The site on the BRCT domain of Drosophila replication factor C subunit 1 posed a mixed chemical problem. A binder had to satisfy the exposed backbone of a loop, cover a small patch of valine and leucine, and accommodate the charged side chains around them.

Target: GSPDCLSGLTFVVTGVLESMEREEAESVIKEYGGKVMTVVGKKLKYLVVGEEAGPKKLAVAEELNIPILSEDGLFDLIREKSGIAKQVKEE

Starting antibody Fv: VH: QVQLVQSGAEVKKPGSSVKVSCKASGYNFDDSAISWVRQAPGQGLEWIGGINLFIDVTNYNAKFQGRVTITVDKSTTTAYMELSSLRSEDTAVYFCARLDPNDDKQAMDVWGQGTTVTVSS VL: DIQMTQSPSSLSASVGDRVTITCKASQSISDYLAWYQQKPGKAPKFLIYAASSLESGVPDRFSGSGSGTDFTLTISSLQPEDFATYFCQQHRDIPATFGQGTKLEIK

Backbone model:
Amino acid sequence: GSPDCLSGLTFVVTGVLESMEREEAESVIKEYGGKVMTVVGKKLKYLVVGEEAGPKKLAVAEELNIPILSEDGLFDLIREKSGIAKQVKEE
Amino acid sequence: QVQLVQSGAEVKKPGSSVKVSCKASGYNFDDSAISWVRQAPGQGLEWIGGINLFIDVTNYNAKFQGRVTITVDKSTTTAYMELSSLRSEDTAVYFCARLDPNDDKQAMDVWGQGTTVTVSS
Amino acid sequence: DIQMTQSPSSLSASVGDRVTITCKASQSISDYLAWYQQKPGKAPKFLIYAASSLESGVPDRFSGSGSGTDFTLTISSLQPEDFATYFCQQHRDIPATFGQGTKLEIK
Repeated sequence: GSPDCLSGLTFVVTGVLESMEREEAESVIKEYGGKVMTVVGKKLKYLVVGEEAGPKKLAVAEELNIPILSEDGLFDLIREKSGIAKQVKEE
Repeated sequence: QVQLVQSGAEVKKPGSSVKVSCKASGYNFDDSAISWVRQAPGQGLEWIGGINLFIDVTNYNAKFQGRVTITVDKSTTTAYMELSSLRSEDTAVYFCARLDPNDDKQAMDVWGQGTTVTVSS
Repeated sequence: DIQMTQSPSSLSASVGDRVTITCKASQSISDYLAWYQQKPGKAPKFLIYAASSLESGVPDRFSGSGSGTDFTLTISSLQPEDFATYFCQQHRDIPATFGQGTKLEIK
């Protein structure tokens, strides 16, 4: 994907991810220009959730309409943002 | 100005409880987080716990779980920390500190003046 | 819990000296590290966030560096008001944990 395709987006990662450690997922987000937070605030754009994520964090995300991403969802977001960025530049 | 003002010094006997208050002003209290940190005489800093008011989530250091309760009164913009079953080793200065979860600092950027709690028989 | 170990525990220096304080985490904390200054009888004062970013109003003689497990705080030319105790603090995981402190004293 584009190296800055997540620029301006903020993430919290919680739980045990399927194929990578939490630290690895956070590193991926940072590599693509995203910002990783450890505290949930109102500017949070996405919650990335693995297995055994705390049910309280999930409930809060649903109440506040914060989109929840799986590990696959994170990579889908990266592909989507990279494709949109390339399409805009070609026009 | 952003300010945290704490209640006054307390002298307590072992086995009792203490409740320290922390009055916040100059910012949006409901969108912030408050942490409690203590410092025994001549010692370092120890995080007790905190509350993220935006999501209404409270976390405690496991060392204090079962003895500490953190609460807030949003109408008076005041946070409270209550520590029960006091022992002499709980003698310390207790600080409240603000964290703004909406900026990227994610640090305790404003501190109260501290409340000295002395536990002696 | 993530342990934070500071070195040295205390340090004597003269005005104008360059001083370096180190902080080591027991596991990677990326750049989720803050530095605080504390003078006797006072609350800690926030200096640095994200390992290297200075808080507004902090003199530029202070700098921070590091990522992962090894971090430093440097004061490039020590001033009389810099004699204090310095703490690092991680916020990667709960509980937040502090280093044991480094007391910087006048020689």

None of these antibodies was made or assayed; their structures and binding effects are predictions. Numbering is sequential along each chain, and residues without a heavy-chain or light-chain label belong to the target.

## Step 1: Heavy-chain I55V+V57I

In CDR-H2, heavy-chain Ile55 lay against Val40 and Val60, and heavy-chain Val57 against Lys56. Exchanging their identities left predicted binding essentially unchanged, so the starting Fv remained the working design. Both replacements kept the same partners, suggesting some latitude in aliphatic size.

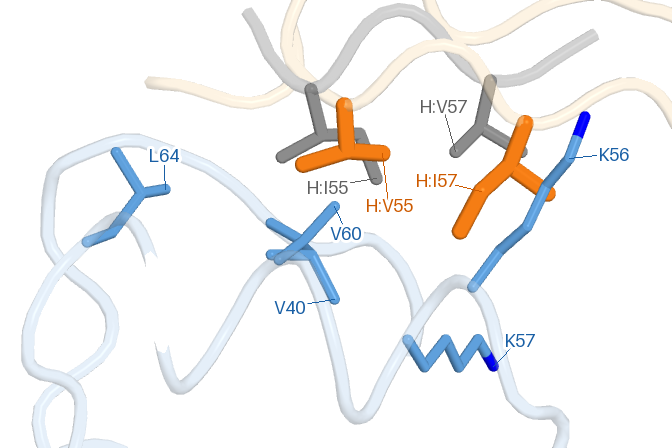
Heavy-chain I55V+V57I near Val40, Lys56 and Val60, with old side chains gray, new ones orange and target residues blue. The close-ups each come from a single predicted structure, whose polar contacts are dashed; the text goes by what most predictions agree on, which may be fewer bonds.

## Step 2: Heavy-chain V57I+D104E

Heavy-chain Val57 touched Lys56, while heavy-chain Asp104 in CDR-H3 rested against Lys35 and formed a salt bridge with it. Computed binding went up, and both substitutions were kept. The isoleucine now reached Lys57 too, and the glutamate retained the bridge without the packing. Elsewhere, heavy-chain Asp31 traded its Lys42 salt bridge for a backbone hydrogen bond. Broader nonpolar contact may have helped, but neither substitution was tried alone.

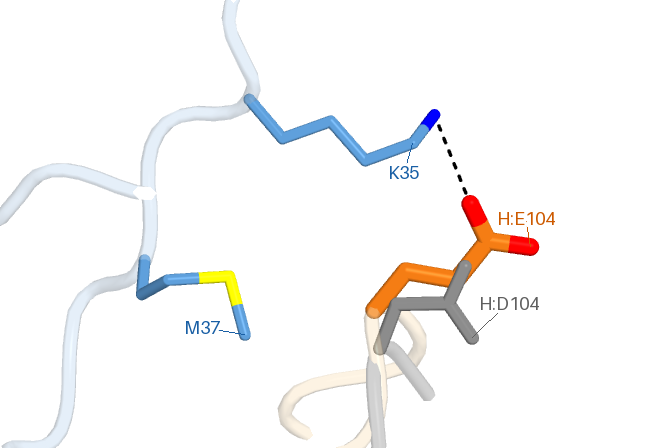
Heavy-chain D104E beside Lys35 and Met37.

## Step 3: Heavy-chain N52K+F54I

Heavy-chain Asn52 hydrogen-bonded to the Val40 backbone, and heavy-chain Phe54 covered Val40, Gly41, Lys42 and Leu64. The variant came out far behind in the prediction and was dropped. It could not be placed reliably on the target. Removing a broad ring while bringing positive charge toward a lysine-rich surface was a plausible cause.

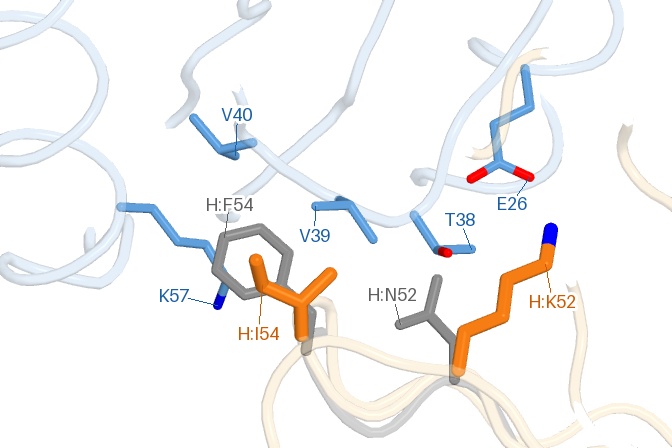
Heavy-chain N52K+F54I near Thr38, Val39 and Val40, with the previous binder superposed on the new pose.

## Step 4: Heavy-chain F54N+I55W

Heavy-chain Phe54 and Ile55 together covered the patch of Val40, Val60 and Leu64. Predicted binding was sharply reduced, and the pair was discarded. The binding geometry was uncertain, but asparagine would supply little nonpolar surface, and tryptophan may have been too bulky next door.

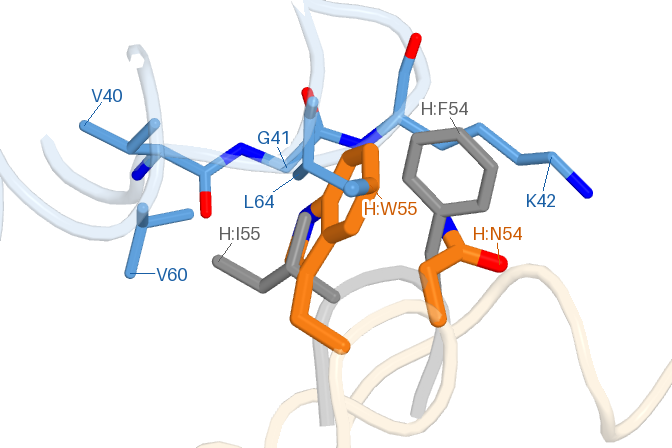
Heavy-chain F54N+I55W near Val40, Val60 and Leu64, with the previous binder overlaid on the new pose.

## Step 5: Heavy-chain F54Y + light-chain H91T

Heavy-chain Phe54 spanned Val40 through Lys42 and Leu64, while light-chain His91 hydrogen-bonded to Thr38. This variant was predicted to bind better and became the working design. Tyrosine kept the ring's partners, whereas threonine only grazed Thr38. These contacts did not explain the gain.

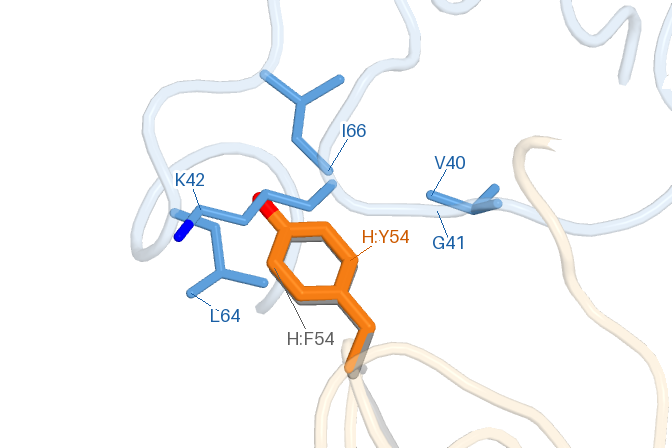
Heavy-chain F54Y among Val40, Gly41, Lys42 and Leu64.

## Step 6: Heavy-chain I55V+T58A

Heavy-chain Ile55 still touched Val40 and Val60; heavy-chain Thr58 had no persistent partner. Computed binding went down steeply, and neither substitution was retained. The valine sat against Val60, Glu63 and Leu64, and the alanine backbone bonded to Lys56. The Val40 backbone lost its hydrogen bond to heavy-chain Asn52 and gained one to heavy-chain Tyr54. CDR-H2 seemed to have shifted, though why that was so costly remained unclear.

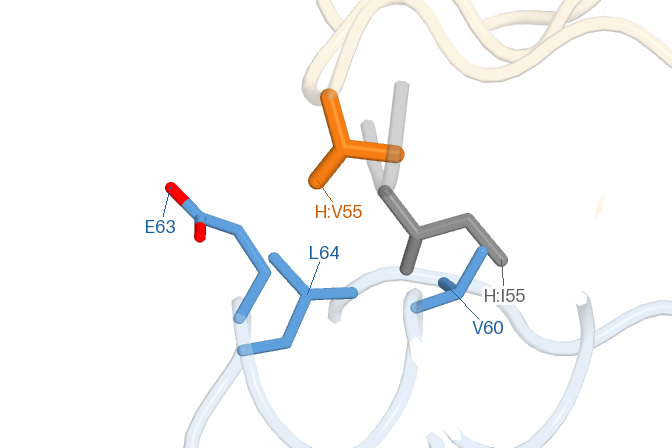
Heavy-chain I55V by Val60, Glu63 and Leu64, with the previous binder superposed on the new pose.

## Step 7: Heavy-chain N52Y+I55V + light-chain Y32N

Heavy-chain Asn52 bonded to the Val40 backbone, heavy-chain Ile55 met Val40 and Val60, and light-chain Tyr32 leaned on Thr38. The combination came out ahead in the prediction, and all of it was carried forward.

The new tyrosine covered Val39 and Val60, the valine met Val60, Glu63 and Leu64, and the asparagine scarcely reached Thr38. Heavy-chain Tyr54 took over the Val40 hydrogen bond, and heavy-chain Asp31 regained its Lys42 salt bridge. The arrangement resembled step 6, but a ring now supplied packing where the asparagine had lost its partner. That may explain why heavy-chain I55V accompanied such different outcomes, although its companions were not tested separately.

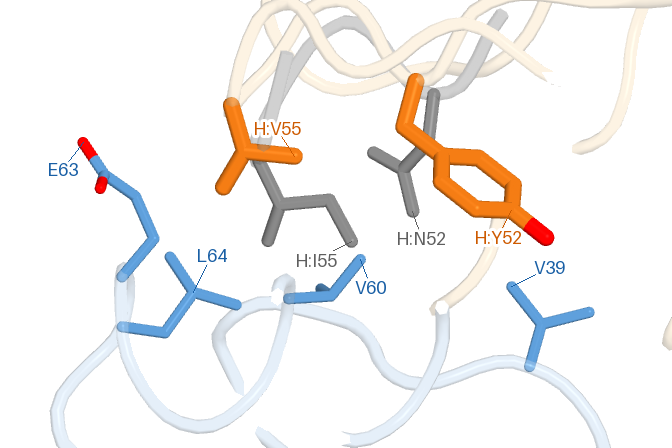
Heavy-chain N52Y+I55V near Val39, Val60 and Leu64, with the previous binder overlaid on the new pose.

## Step 8: Heavy-chain Y54F+V55I

Heavy-chain Tyr54 now held the Val40 backbone, and heavy-chain Val55 touched Val60, Glu63 and Leu64. Restoring the original residues was expected to give a much weaker binder, so the working design stood. Phenylalanine lost Val40 and Gly41, and isoleucine lost Leu64. The tyrosine hydroxyl had probably become important once heavy-chain Asn52 was gone.

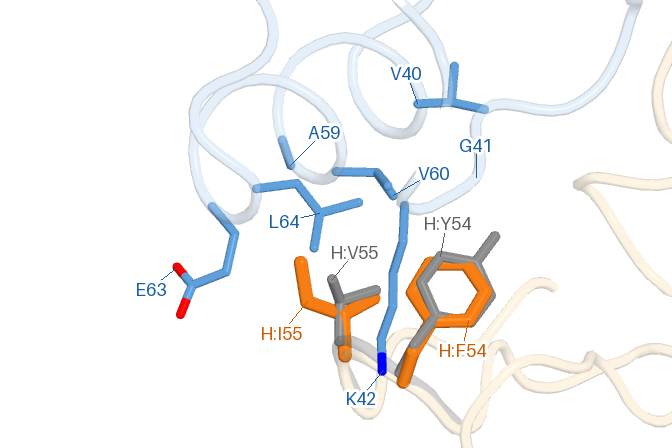
Heavy-chain Y54F+V55I beside Val40, Lys42, Val60 and Leu64.

## Step 9: Heavy-chain D31G + light-chain S28T

Heavy-chain Asp31 paired with Lys42, and light-chain Ser28 hydrogen-bonded to Glu23. Predicted binding fell heavily, and the variant was set aside. No dependable binding mode emerged. Losing the carboxylate looked more disruptive than adding a methyl group, but either could have contributed.

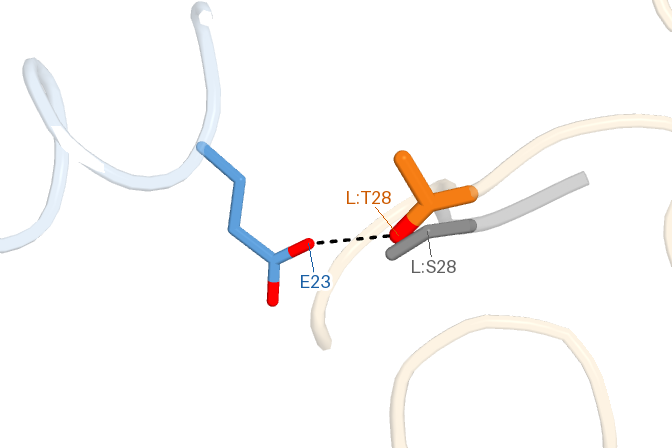
Light-chain S28T beside Glu23.

## Step 10: Heavy-chain V55W+Q106K

Heavy-chain Val55 sat against the helix carrying Val60, while heavy-chain Gln106 touched Met37 and bonded to the backbone of Thr38 and Val39. The pair was predicted to bind far worse and was rejected. Its placement was unresolved. Tryptophan may have crowded the helix, and lysine cannot both donate and accept hydrogen bonds as an amide does.

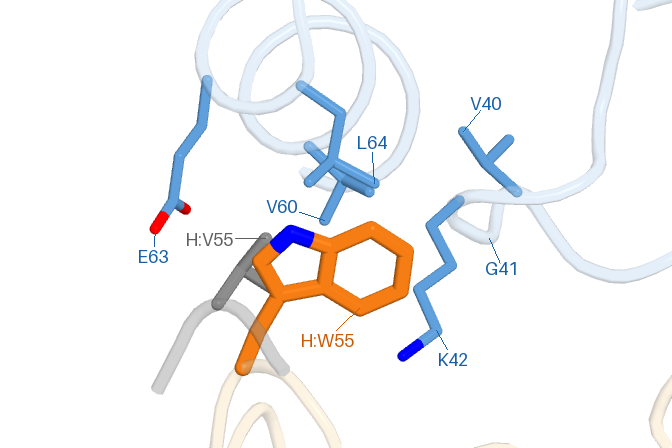
Heavy-chain V55W near Val60, Glu63 and Leu64.

## Step 11: Heavy-chain L99S+Q106Y + light-chain S30Y

Heavy-chain Leu99 covered Val39, heavy-chain Gln106 held the loop backbone, and light-chain Ser30 brushed Glu23, Glu26 and Lys30. A large drop in computed binding ruled this variant out. The model gave no trustworthy orientation, but disturbing both packing and hydrogen bonding around Val39 was a likely liability.

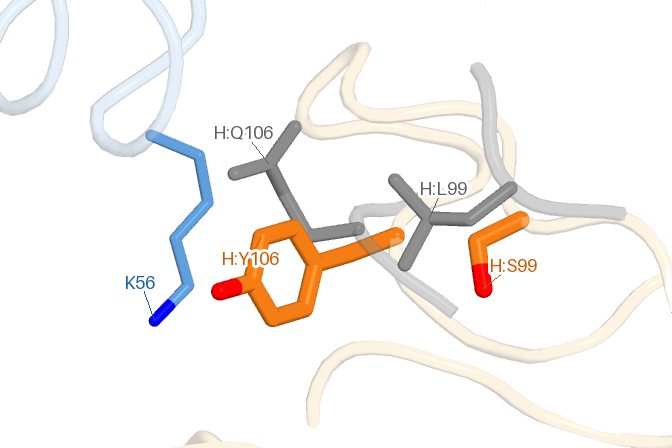
Heavy-chain L99S+Q106Y with Lys56, the previous binder superposed on the new pose.

## Step 12: Heavy-chain Y54F+D103S + light-chain R92Y

Heavy-chain Tyr54 bonded to Val40, and heavy-chain Asp103 skimmed Met37. Light-chain Arg92 formed a salt bridge with Glu26 despite lying against the similarly charged Arg22. The prediction put this variant far behind, and it was not kept. The light-chain tyrosine made hydrogen bonds to Arg22 and Glu26, and the serine stayed peripheral. Those new bonds apparently could not offset losing the salt bridge and the Val40 backbone bond.

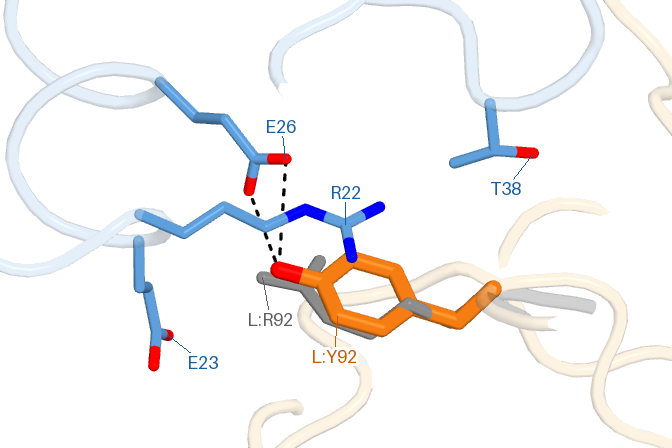
Light-chain R92Y among Arg22, Glu23, Glu26 and Thr38.

## Step 13: Heavy-chain N102D+D103S

Heavy-chain Asn102 bonded to the backbone of Lys42 and Lys43, while heavy-chain Asp103 hardly engaged Met37. Predicted binding was about the same, and the working design stayed. The new aspartate preserved the backbone bonds and added contact with Gly41, but heavy-chain Glu104 lost its Lys35 bridge. Moving the charge along CDR-H3 may have produced offsetting effects.

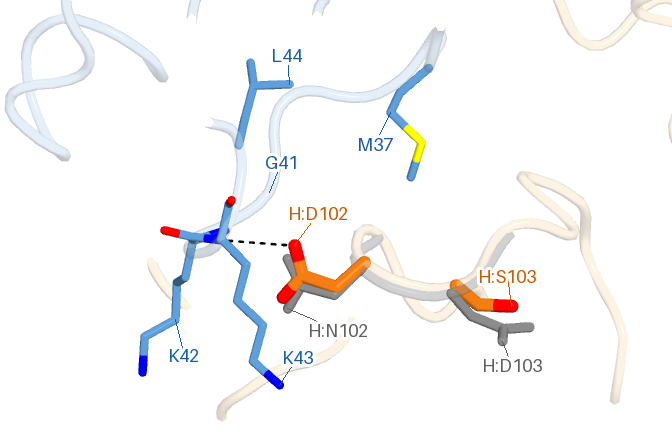
Heavy-chain N102D+D103S near Met37, Gly41, Lys42 and Lys43.

## Step 14: Light-chain T91Y+R92Y

Light-chain Thr91 bonded through its backbone to Thr38, and light-chain Arg92 paired with Glu26. Computed binding went down markedly, so both stayed as they were. The tyrosines made backbone bonds to Thr38 and Arg22, but the Glu26 bridge disappeared, as did one between light-chain Asp93 and Lys57. Together with step 12, this suggested that charge pairing mattered in CDR-L3.

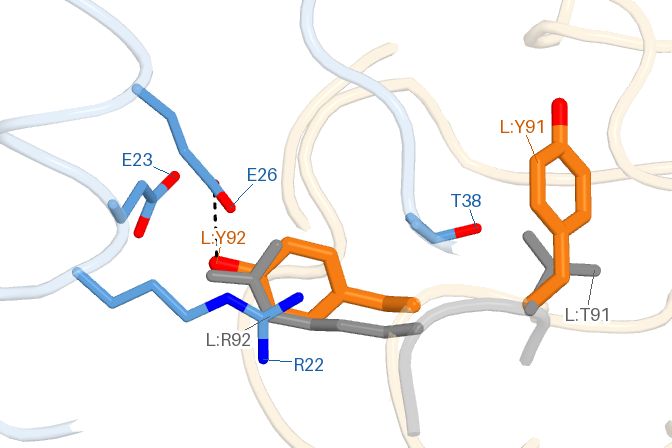
Light-chain T91Y+R92Y beside Arg22, Glu26 and Thr38.

## Step 15: Heavy-chain Y54W+V55R+I57L

Heavy-chain Tyr54 held Val40, while heavy-chain Val55 and Ile57 lined the helix at Ala59, Val60, Glu63 and Leu64. The result was expected to be a far weaker binder and was dropped. Arginine gained a salt bridge to Glu63 but left the hydrophobic patch, tryptophan lost the Val40 bond, and leucine touched Lys56 instead. Heavy-chain Leu99 also lost Val39, suggesting that the larger residues disturbed the wider fit.

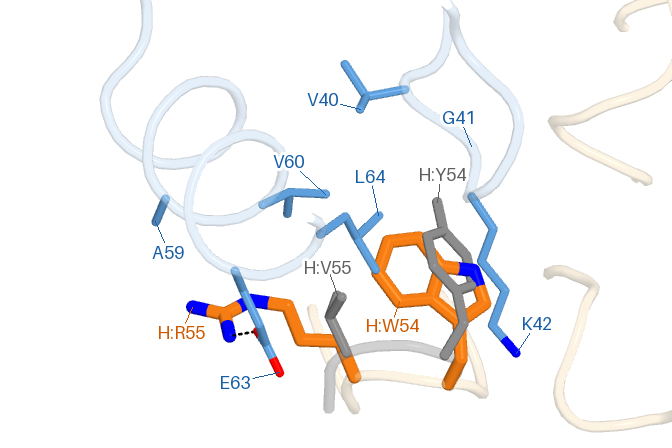
Heavy-chain Y54W+V55R near Val40, Val60, Glu63 and Leu64.

## Step 16: Heavy-chain Y54D+L99W

Heavy-chain Tyr54 linked the Val40 loop to Leu64, and heavy-chain Leu99 rested on Val39. Predicted binding was greatly reduced, and neither substitution was adopted. Tryptophan still met Val39, though heavy-chain Pro101 no longer did. Aspartate bonded to the Lys42 backbone but gave up Val40, Gly41 and Leu64, probably a poor exchange for the ring.

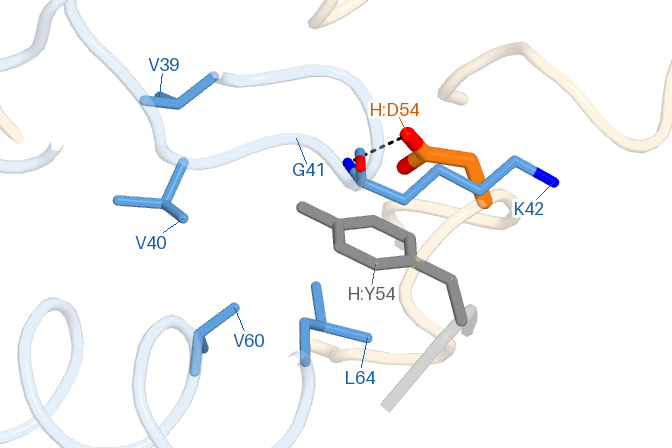
Heavy-chain Y54D near Val40, Gly41, Lys42 and Leu64.

## What the predictions favored

The best design came from step 7 and was predicted to bind far better than the start, with a confidently modelled interface. It carried heavy-chain N52Y+F54Y+I55V+V57I+D104E and light-chain Y32N+H91T.

Final Fv: VH: QVQLVQSGAEVKKPGSSVKVSCKASGYNFDDSAISWVRQAPGQGLEWIGGIYLYVDITNYNAKFQGRVTITVDKSTTTAYMELSSLRSEDTAVYFCARLDPNDEKQAMDVWGQGTTVTVSS VL: DIQMTQSPSSLSASVGDRVTITCKASQSISDNLAWYQQKPGKAPKFLIYAASSLESGVPDRFSGSGSGTDFTLTISSLQPEDFATYFCQQTRDIPATFGQGTKLEIK

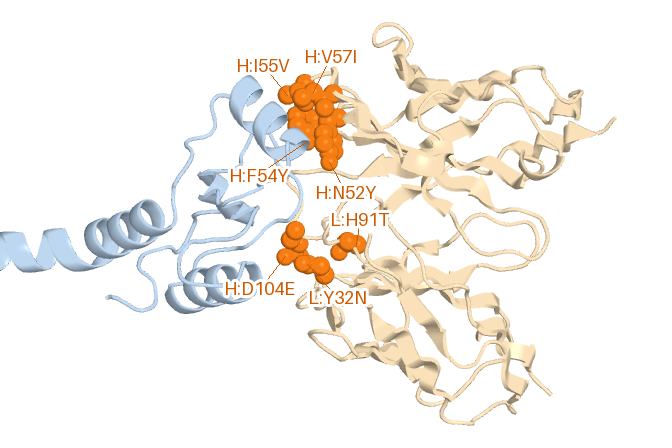
The final complex, with the target pale blue, the binder pale orange and substituted side chains as orange spheres.

Substitutions always came in groups, so individual preferences remained inferences. The predictions favored heavy-chain Tyr52 over Val39 and Val60, heavy-chain Tyr54 combining ring packing with a bond to the Val40 backbone, and modest aliphatic residues at heavy-chain 55 and 57. Along the target loop, they favored nonpolar heavy-chain Leu99 and Pro101, with backbone-bonding side chains at heavy-chain 102 and 106. Around the edge, they favored acids at heavy-chain 31 and 104 and light-chain 93 facing basic residues, and light-chain Arg92 facing Glu26.

They disfavored combinations that put tryptophan or arginine at heavy-chain 55, introduced lysine at heavy-chain 52 or 106, removed the charge of heavy-chain Asp31 or light-chain Arg92, or replaced heavy-chain Tyr54.